# A minibinder against a bacterial DUF1810 domain-containing protein

Target, DUF1810 domain-containing protein: MSDRLDRFVEAQDPVIDRALEELRAGRKQSHWMWFVFPHIAGLGRSPMAQKYALASLDEARAYLAHPILGPRLHEATEAVLIHCDQNGRPNRSIHEIFGSPDDLKFHSSMTLFHKAAPDDLLFAQALDAFFDGVEDEETLKRL

Starting binder: MIEEEIERFFEEIFREGEEFMKKRPSRESIHEFLREVDRRFYEEFSSKAGGDEALARLIRKIFFRHRLRLLRLLERLLEEQQ

In silico complex, binder last:
Amino acid sequence: MSDRLDRFVEAQDPVIDRALEELRAGRKQSHWMWFVFPHIAGLGRSPMAQKYALASLDEARAYLAHPILGPRLHEATEAVLIHCDQNGRPNRSIHEIFGSPDDLKFHSSMTLFHKAAPDDLLFAQALDAFFDGVEDEETLKRL
Amino acid sequence: MIEEEIERFFEEIFREGEEFMKKRPSRESIHEFLREVDRRFYEEFSSKAGGDEALARLIRKIFFRHRLRLLRLLERLLEEQQ
């Protein structure tokens, strides 16, 4: 697989434990969104947005198959989902967890990975719980 | 009825999860277990919804209810082992 995915591992290594703690607590407080919840290329213009964008569904699939990145994305997504009751209703909104605009970035990321791996129901769960099952149109346009 | 079928699926999964946790698995192994549960569920239920979006959403809703209970069980058992 491409060494380009190593950039995500390197960015995550110093902060992933803190990121997971913030997510489990229900409030993002530090800066890690771009490389913990990646989205499709073309959504942002900043150097960070461009550096940590995924180019295609194929790269998103490679990300999920990565022995470090896949488990980390699943754990991070599960840490968001614990803020739902047993009926799948959030007791904390996605805006309360991520703030703006990171709530939109989460939507984009869950849409990308759902399309990349429809048999991995975790991302569909996130869309159902926090976005009424609605996919991010800006992401869909770029697939 | 689809809901009863999903309940039976998860009754078996909960038994598997409890036995799995007796082996004191790593967090990575627990993640792999959950991924495998999700894959098995998709193959048995979600893939068969066809283009019926209302059925697909119902299946995911029932799935999520049990899946969250499973996640919370595994996390509780992991904490008890630490």
């Amino acid at each position: 697989m491409s060494d380009r995915l190593d950039r995500f591992v390197e960015a995550q290594d110093p902060v992933i434990d803190r990121a997971l703690e913030e997510l489990r607590a229900g409030r993002k407080q530090s800066h890690w969104m771009w490389f913990v919840f990646p989205h499709i290329a073309g959504l942002g213009r900043s150097p960070m947005a461009q550096k940590y964008a995924l180019a295609s569904l194929d790269e998103a699939r490679a990300y999920l198959a990565h022995p470090i990145l896949g488990p980390r994305l699943h754990e991070a997504t599960e840490a968001v989902l614990i803020h739902c009751d047993q009926n799948g209703r959030p007791n904390r909104s996605i805006h309360e967890i991520f703030g703006s605009p990171d709530d939109l970035k989460f939507h984009s990321s869950m849409t990308l990975f759902h399309k990349a791996a429809p048999d991995d129901l975790l991302f569909a769960q996130a869309l159902d719980a926090f976005f009424d099952g609605v996919e991010d149109e800006e992401t869909l346009k770029r697939l | 009825m689809i809901e009863e079928e999903i309940e039976r699926f998860f009754e078996e999964i909960f038994r598997e999860g409890e036995e799995f946790m007796k082996k004191r698995p790593s967090r990575e192994s627990i993640h792999e277990f959950l991924r495998e549960v999700d894959r098995r569920f998709y193959e048995e239920f979600s893939s068969k919804a066809g283009g019926d979006e209302a059925l697909a959403r119902l299946i995911r809703k029932i799935f999520f209810r049990h899946r969250l209970r499973l996640l919370r069980l595994l996390e509780r058992l992991l904490e008890e082992q630490q």

All structures and effects on binding described here are computational predictions, not measurements.

## The ends and the aromatic centre of the interface

If we introduce R27F/R72N, the prediction is looser binding. In the starting design, R27 on binder helix 2 forms a salt bridge with target E75, although it lies near the like-charged target R24. R72, on helix 3, hydrogen-bonds to the backbone of target I82 and C84. The mutant cannot be placed reliably on the target, so giving up both polar anchors is only a possible explanation.

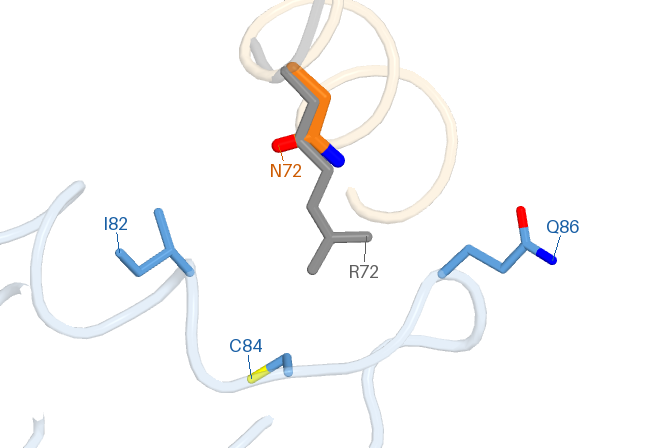
R72N is overlaid on the earlier pose near target I82, C84 and Q86, with the old side chain gray, the new one orange and target residues blue. Each close-up shows one of several predicted models, with close polar atoms joined by dashes; the text counts only contacts that most of the models share.

For F41W/F64D/R69W, the predicted binding outlook is strongly negative. Binder F41 rests on target L121, F64 lies against target L81, C84, G88 and Q125, and R69 only grazes target Q86. No dependable complex emerges. A carboxylate is probably costly in the largely nonpolar surroundings of position 64, though the bulky tryptophans may also contribute.

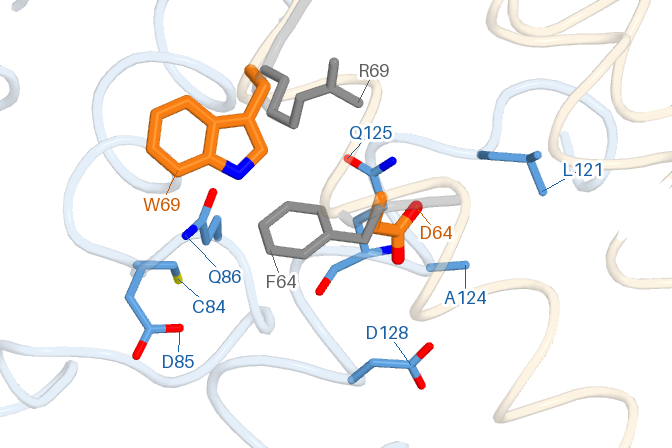
F64D/R69W is overlaid on the earlier pose near target C84, Q86 and Q125.

Introduced into this binder, F41R/F63V is a large predicted setback for binding. The two phenylalanines converge on target L121 from different helices, and F63 also meets target Q125. The mutant's position is uncertain, but charging one side chain and shortening the other would plausibly spoil the hydrophobic cover over that leucine.

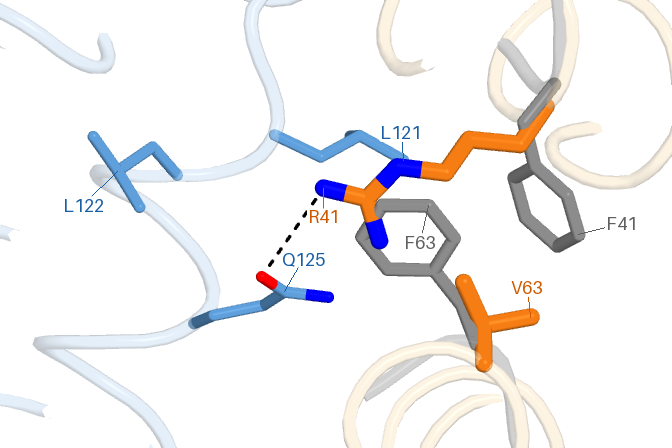
F41R/F63V is shown with target L121, L122 and Q125.

Once R39Y/Y42A/F63V is made, the binder is expected to grip more loosely than the running best, still the starting design. Binder Y42 leans on target D119 and L121, whereas alanine hardly reaches D119. V63 likewise only brushes target L121 and Q125, and binder R57 loses its salt bridge to target D128. Position 39 makes no lasting contact in either form, which points to the two shortened side chains.

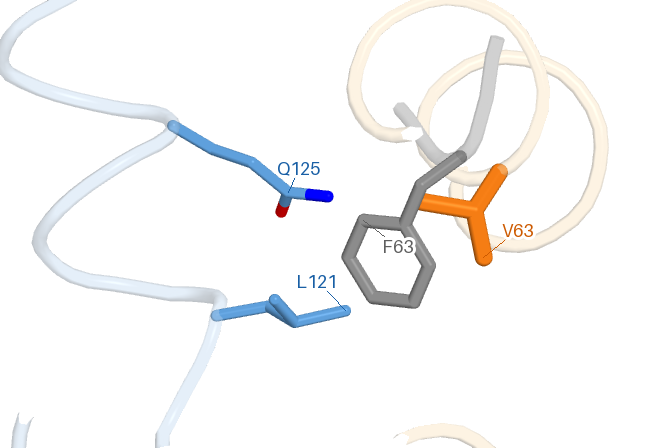
F63V is shown with target L121 and Q125.

## Around target D128 and L121

If we introduce L34H/R57L, we can expect much looser binding. Binder L34 lightly touches target E78, while R57 pairs with target D128 and hydrogen-bonds to the backbone of D132. A leucine side chain can form neither bond, and histidine makes position 34 more polar. With no trustworthy model of the complex, the two effects cannot be separated.

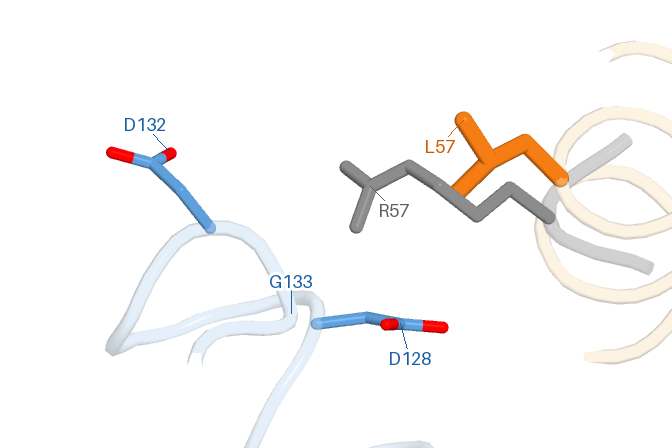
R57L is overlaid on the earlier pose near target D128, D132 and G133.

The computed binding outlook for R27F/R60I is negative. Binder F27 lies against target E75 in place of the salt bridge, and I60 gives up the arginine's bridge to target D128 without finding another partner. Binder D38 and R65 gain packing on target L121 and N87, respectively, apparently too little to repay the lost charge pairs.

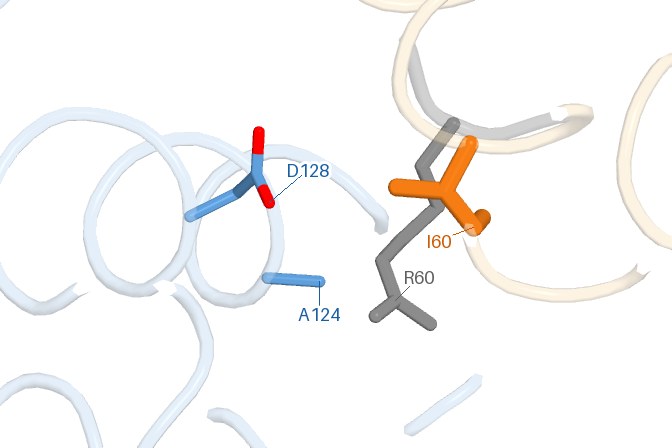
R60I is shown with target A124 and D128.

Introduced into the starting design, D38A/Y42I/R57Q is a predicted setback for binding. Binder A38 removes a negative charge near target D120, and I42 keeps the packing on target D119 and L121. However, Q57 makes no stable contact, and binder R60 also lets go of target D128. Leaving that aspartate without either arginine may outweigh the relief from repulsion.

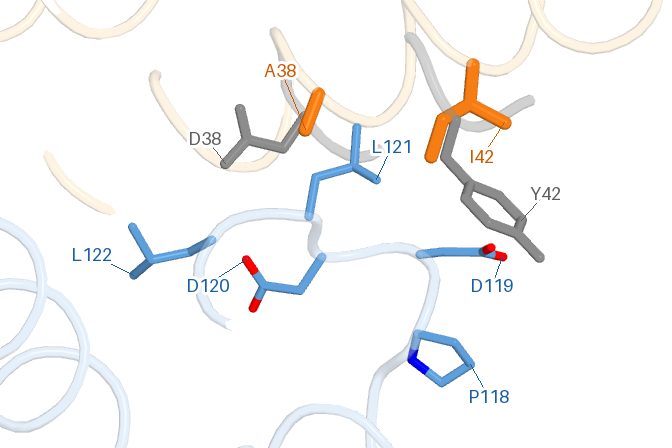
D38A/Y42I is shown with target D119, D120 and L121.

Once E28A/Y42L is made, the binder is predicted to grip far more tightly, and this mutant becomes the running best. Binder E28 has no regular partner, while A28 grazes target P71. L42 preserves the tyrosine's contacts with target D119 and L121. Nearby, binder R35 gains packing on target D120, and D38 hydrogen-bonds to the backbone of target L121.

Leucine may fit this patch more compactly, and alanine favors a helix while removing a charge from one that faces an acidic surface. Neither edit is tested alone, and the contacts do not fully explain so large a gain, since binder F41 slips from target L121, R57 from target D128 and F64 from target L81.

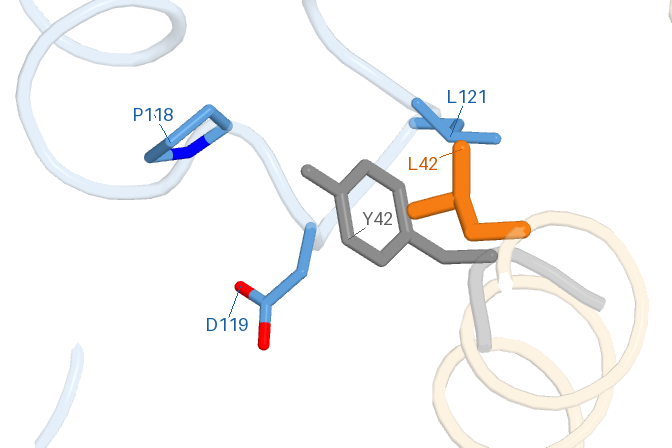
Y42L is shown with target P118, D119 and L121.

## The acidic surface at target E78, D119 and D120

If we introduce H31N/D52S/L71E, the modelled result is much looser binding. In the running best, H31 lies across target P71, H74 and E75 and hydrogen-bonds to E78. Binder L71 also rests on target E78, while D52 sits in a loop with no persistent contact. The mutant finds no convincing placement, perhaps because its new glutamate would face the like charge of target E78.

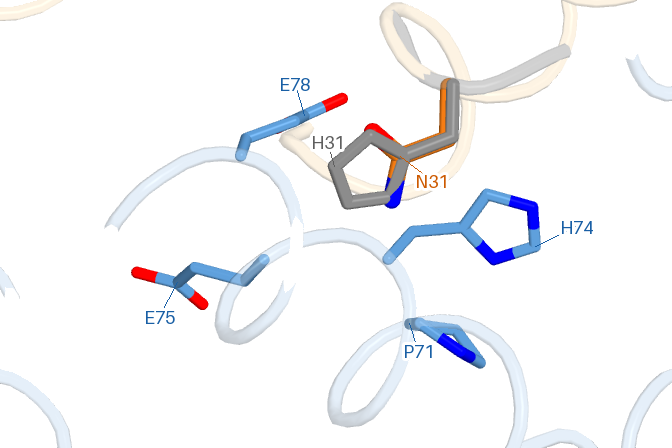
H31N is overlaid on the earlier pose near target P71, H74, E75 and E78.

For R35E/L42F/R65S, the predicted binding outlook is strongly negative. Binder R35 forms salt bridges with target D119 and D120, L42 covers target D119 and L121, and R65 touches target N87. The new arrangement is unresolved. Charge reversal beside two aspartates is the likeliest cause, though it is not isolated from the other edits.

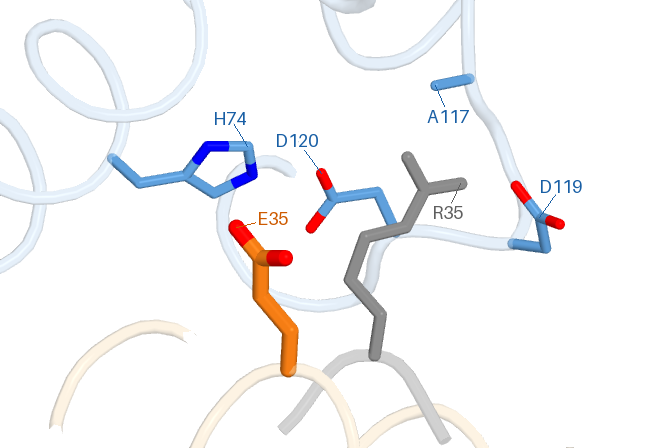
R35E is shown with target H74, D119 and D120.

Introduced into the running best, D38R/F41L is expected to be a large setback for binding. Binder D38 sits close to target D120, so a positive charge might seem attractive. Yet it also packs against target L121 and bonds to its backbone, whereas binder F41 now only skims that leucine. No reliable complex results, and arginine may simply be too long for the site.

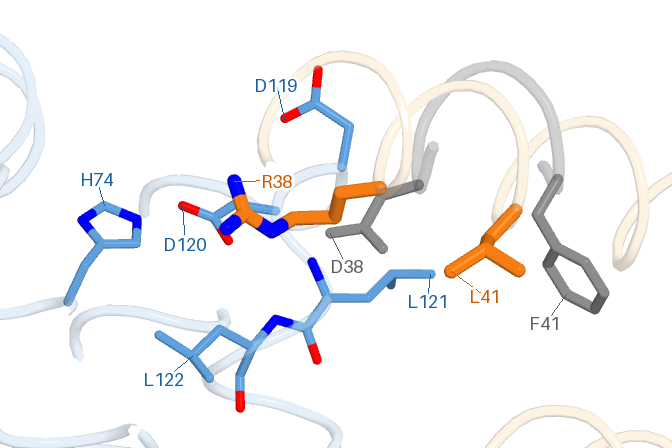
D38R/F41L is overlaid on the earlier pose near target D119, D120 and L121.

## Target L81, I82 and the adjoining loop

Once H31A/R72N/E75N is made, the binder is predicted to grip more loosely than the running best. Of the histidine's partners, A31 retains only target E75. Binder N72 keeps the backbone bond to target C84 and touches Q86, but loses the bond to I82. Replacing the binder's own E75 removes a like charge near target E78. That relief seems insufficient against the lost bonds, which include the bridge from binder R35 to target D120.

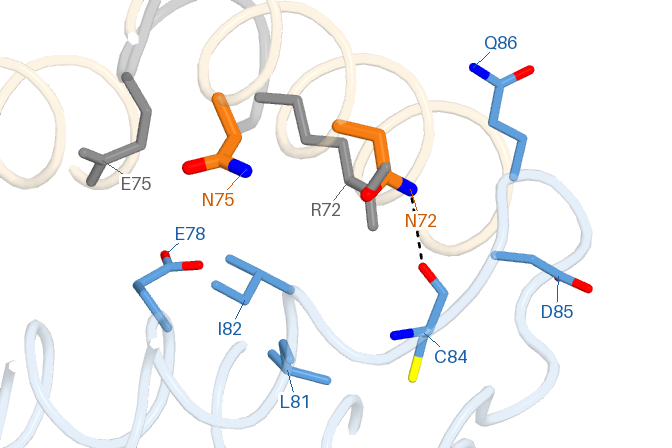
R72N/E75N is shown with target E78, I82, C84 and Q86.

If we introduce R60I/E75N/L78W, the prediction is tighter binding, and all three edits join the running best. Binder R60 has by now no steady partner, so isoleucine sacrifices no salt bridge, as it does in the starting design. Binder position 78 makes no consistent contact before or after. N75 brushes target I82, binder R72 adds a backbone bond to target D85, and binder R35 exchanges its bridge to target D120 for a hydrogen bond to H74. Removing repulsion from target E78, this time with binder H31 and R72 intact, is a plausible source of the gain.

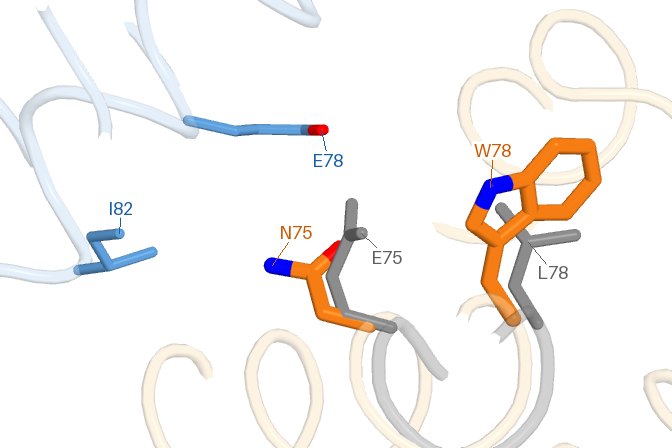
E75N/L78W is shown with target E78 and I82.

The computed binding outlook for L42P/L68Y/R72E is strongly negative. The mutant has no well-defined bound position, and each edit is suspect. Proline can disrupt helix 2 where it meets target D119 and L121, and tyrosine may crowd target C84, where leucine fits. Glutamate cannot donate the arginine's hydrogen bonds to the backbone of target I82, C84 and D85.

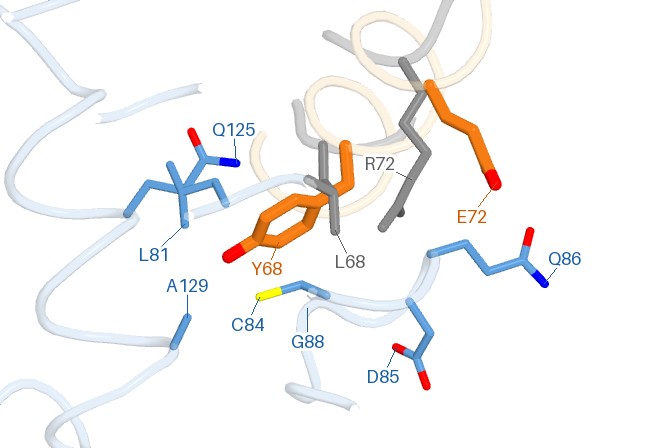
L68Y/R72E is shown with target L81, C84, D85 and Q86.

Introduced into this binder, R27F/H31A/L68I is a predicted improvement for binding and becomes the running best. Binder F27 spreads over target R24, E75, E78 and A79, giving up a salt bridge but ending the repulsion with R24. A31 touches only target E75. I68 extends the leucine's contact with target C84 to L81 and G88. The backbone of binder A28 now bonds to target E75, and binder L34 and R35 settle on target E78 and H74, respectively, although binder D38 leaves target L121.

Both R27F and H31A appear separately in earlier, poorer mutants. Together, the small alanine may let helix 2 approach closely enough to seat the ring, but L68I and the changed background could also account for the difference.

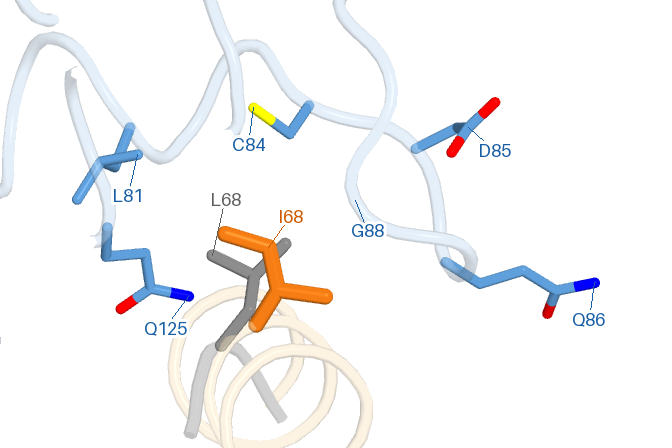
L68I is shown with target L81, C84 and G88.

## The helix 2 face at target E75 and the helix 3 core

Once A28N/L34H/R35H is made, the binder is expected to grip more loosely than the running best. Binder N28 adds a hydrogen bond to target E75, and H34 and H35 still meet target E78 and H74. Elsewhere, binder F27 loses target E78, and R69 loses its bond to target N87. The added polar contact may come at the price of the wider fit.

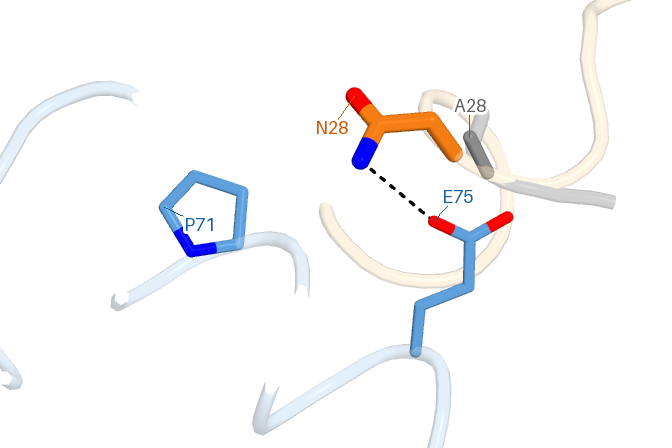
A28N is shown with target P71 and E75.

If we introduce A28I/L34P/F64A, we can expect much looser binding. The edits enlarge binder A28 beside target E75, put proline within helix 2 opposite target E78, and remove a ring that spans target A124, Q125 and D128. No credible complex is obtained, but a distorted helix and a cavity at position 64 are both reasonable explanations.

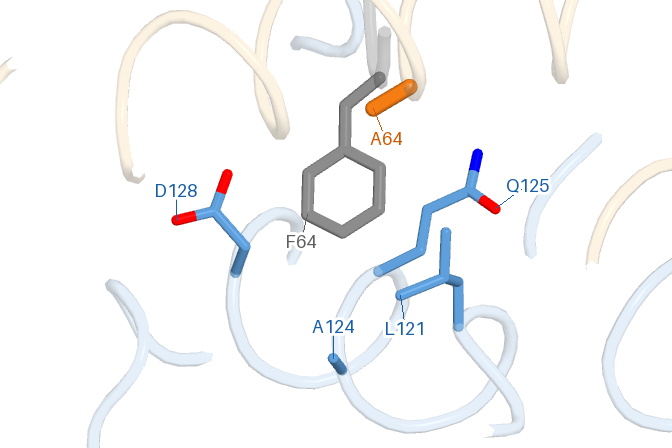
F64A is shown with target A124, Q125 and D128.

For A31L/E32D/I68V, the predicted binding outlook is negative. Binder L31 reaches target E78 as well as E75, but binder F27 loses target R24, E78 and A79, suggesting that the larger neighbor displaces the ring. V68 no longer reaches target L81, and D32 drops a faint contact with target P71. Poorer packing on either helix could be responsible.

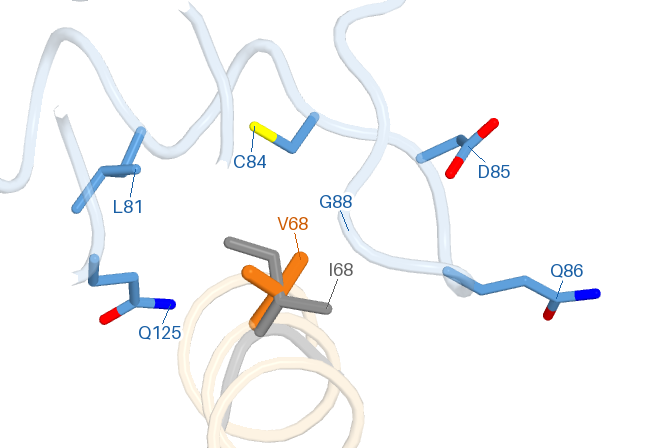
I68V is shown with target L81, C84 and G88.

## The interface as a whole

The best design carries R27F/E28A/H31A/Y42L/R60I/L68I/E75N/L78W and is predicted to bind far better than the start.

Final binder: MIEEEIERFFEEIFREGEEFMKKRPSFASIAEFLREVDRRFLEEFSSKAGGDEALARLIIKIFFRHRIRLLRLLNRLWEEQQ

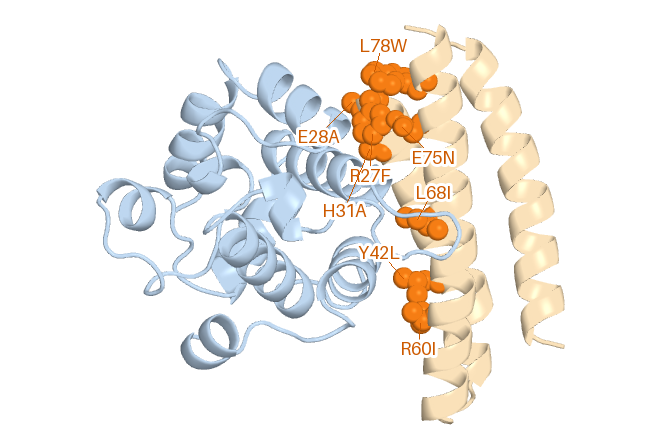
The final complex shows the target in pale blue and the binder in pale orange, with side chains that differ from the start as orange spheres.

Because the edits come in groups, preferences at single positions are inferences. On binder helix 2, the predictions favor an aromatic F27 across target R24, E75, E78 and A79, accompanied by small residues at 28 and 31. They also favor leucine at 34 against target E78, arginine at 35 against target H74, and leucine at 42 against target D119 and L121.

On helix 3, they favor substantial nonpolar side chains: F63 on target L121, F64 on target A124, Q125 and D128, I68 on target L81, C84 and G88, and L71 on target L81 and I82. Basic residues surround this core, with K61 and R67 pairing with target D128 and E78, and R69 and R72 bonding to the backbone of target Q86 and C84. At the edge, neutral N75 meets target I82 and W78 meets target R24.

The predictions argue against acidic side chains at binder positions 35, 64, 71 and 72, arginine at 38 or 41, histidine at 34, smaller residues at 42, 63, 64 or 68, and proline within helix 2.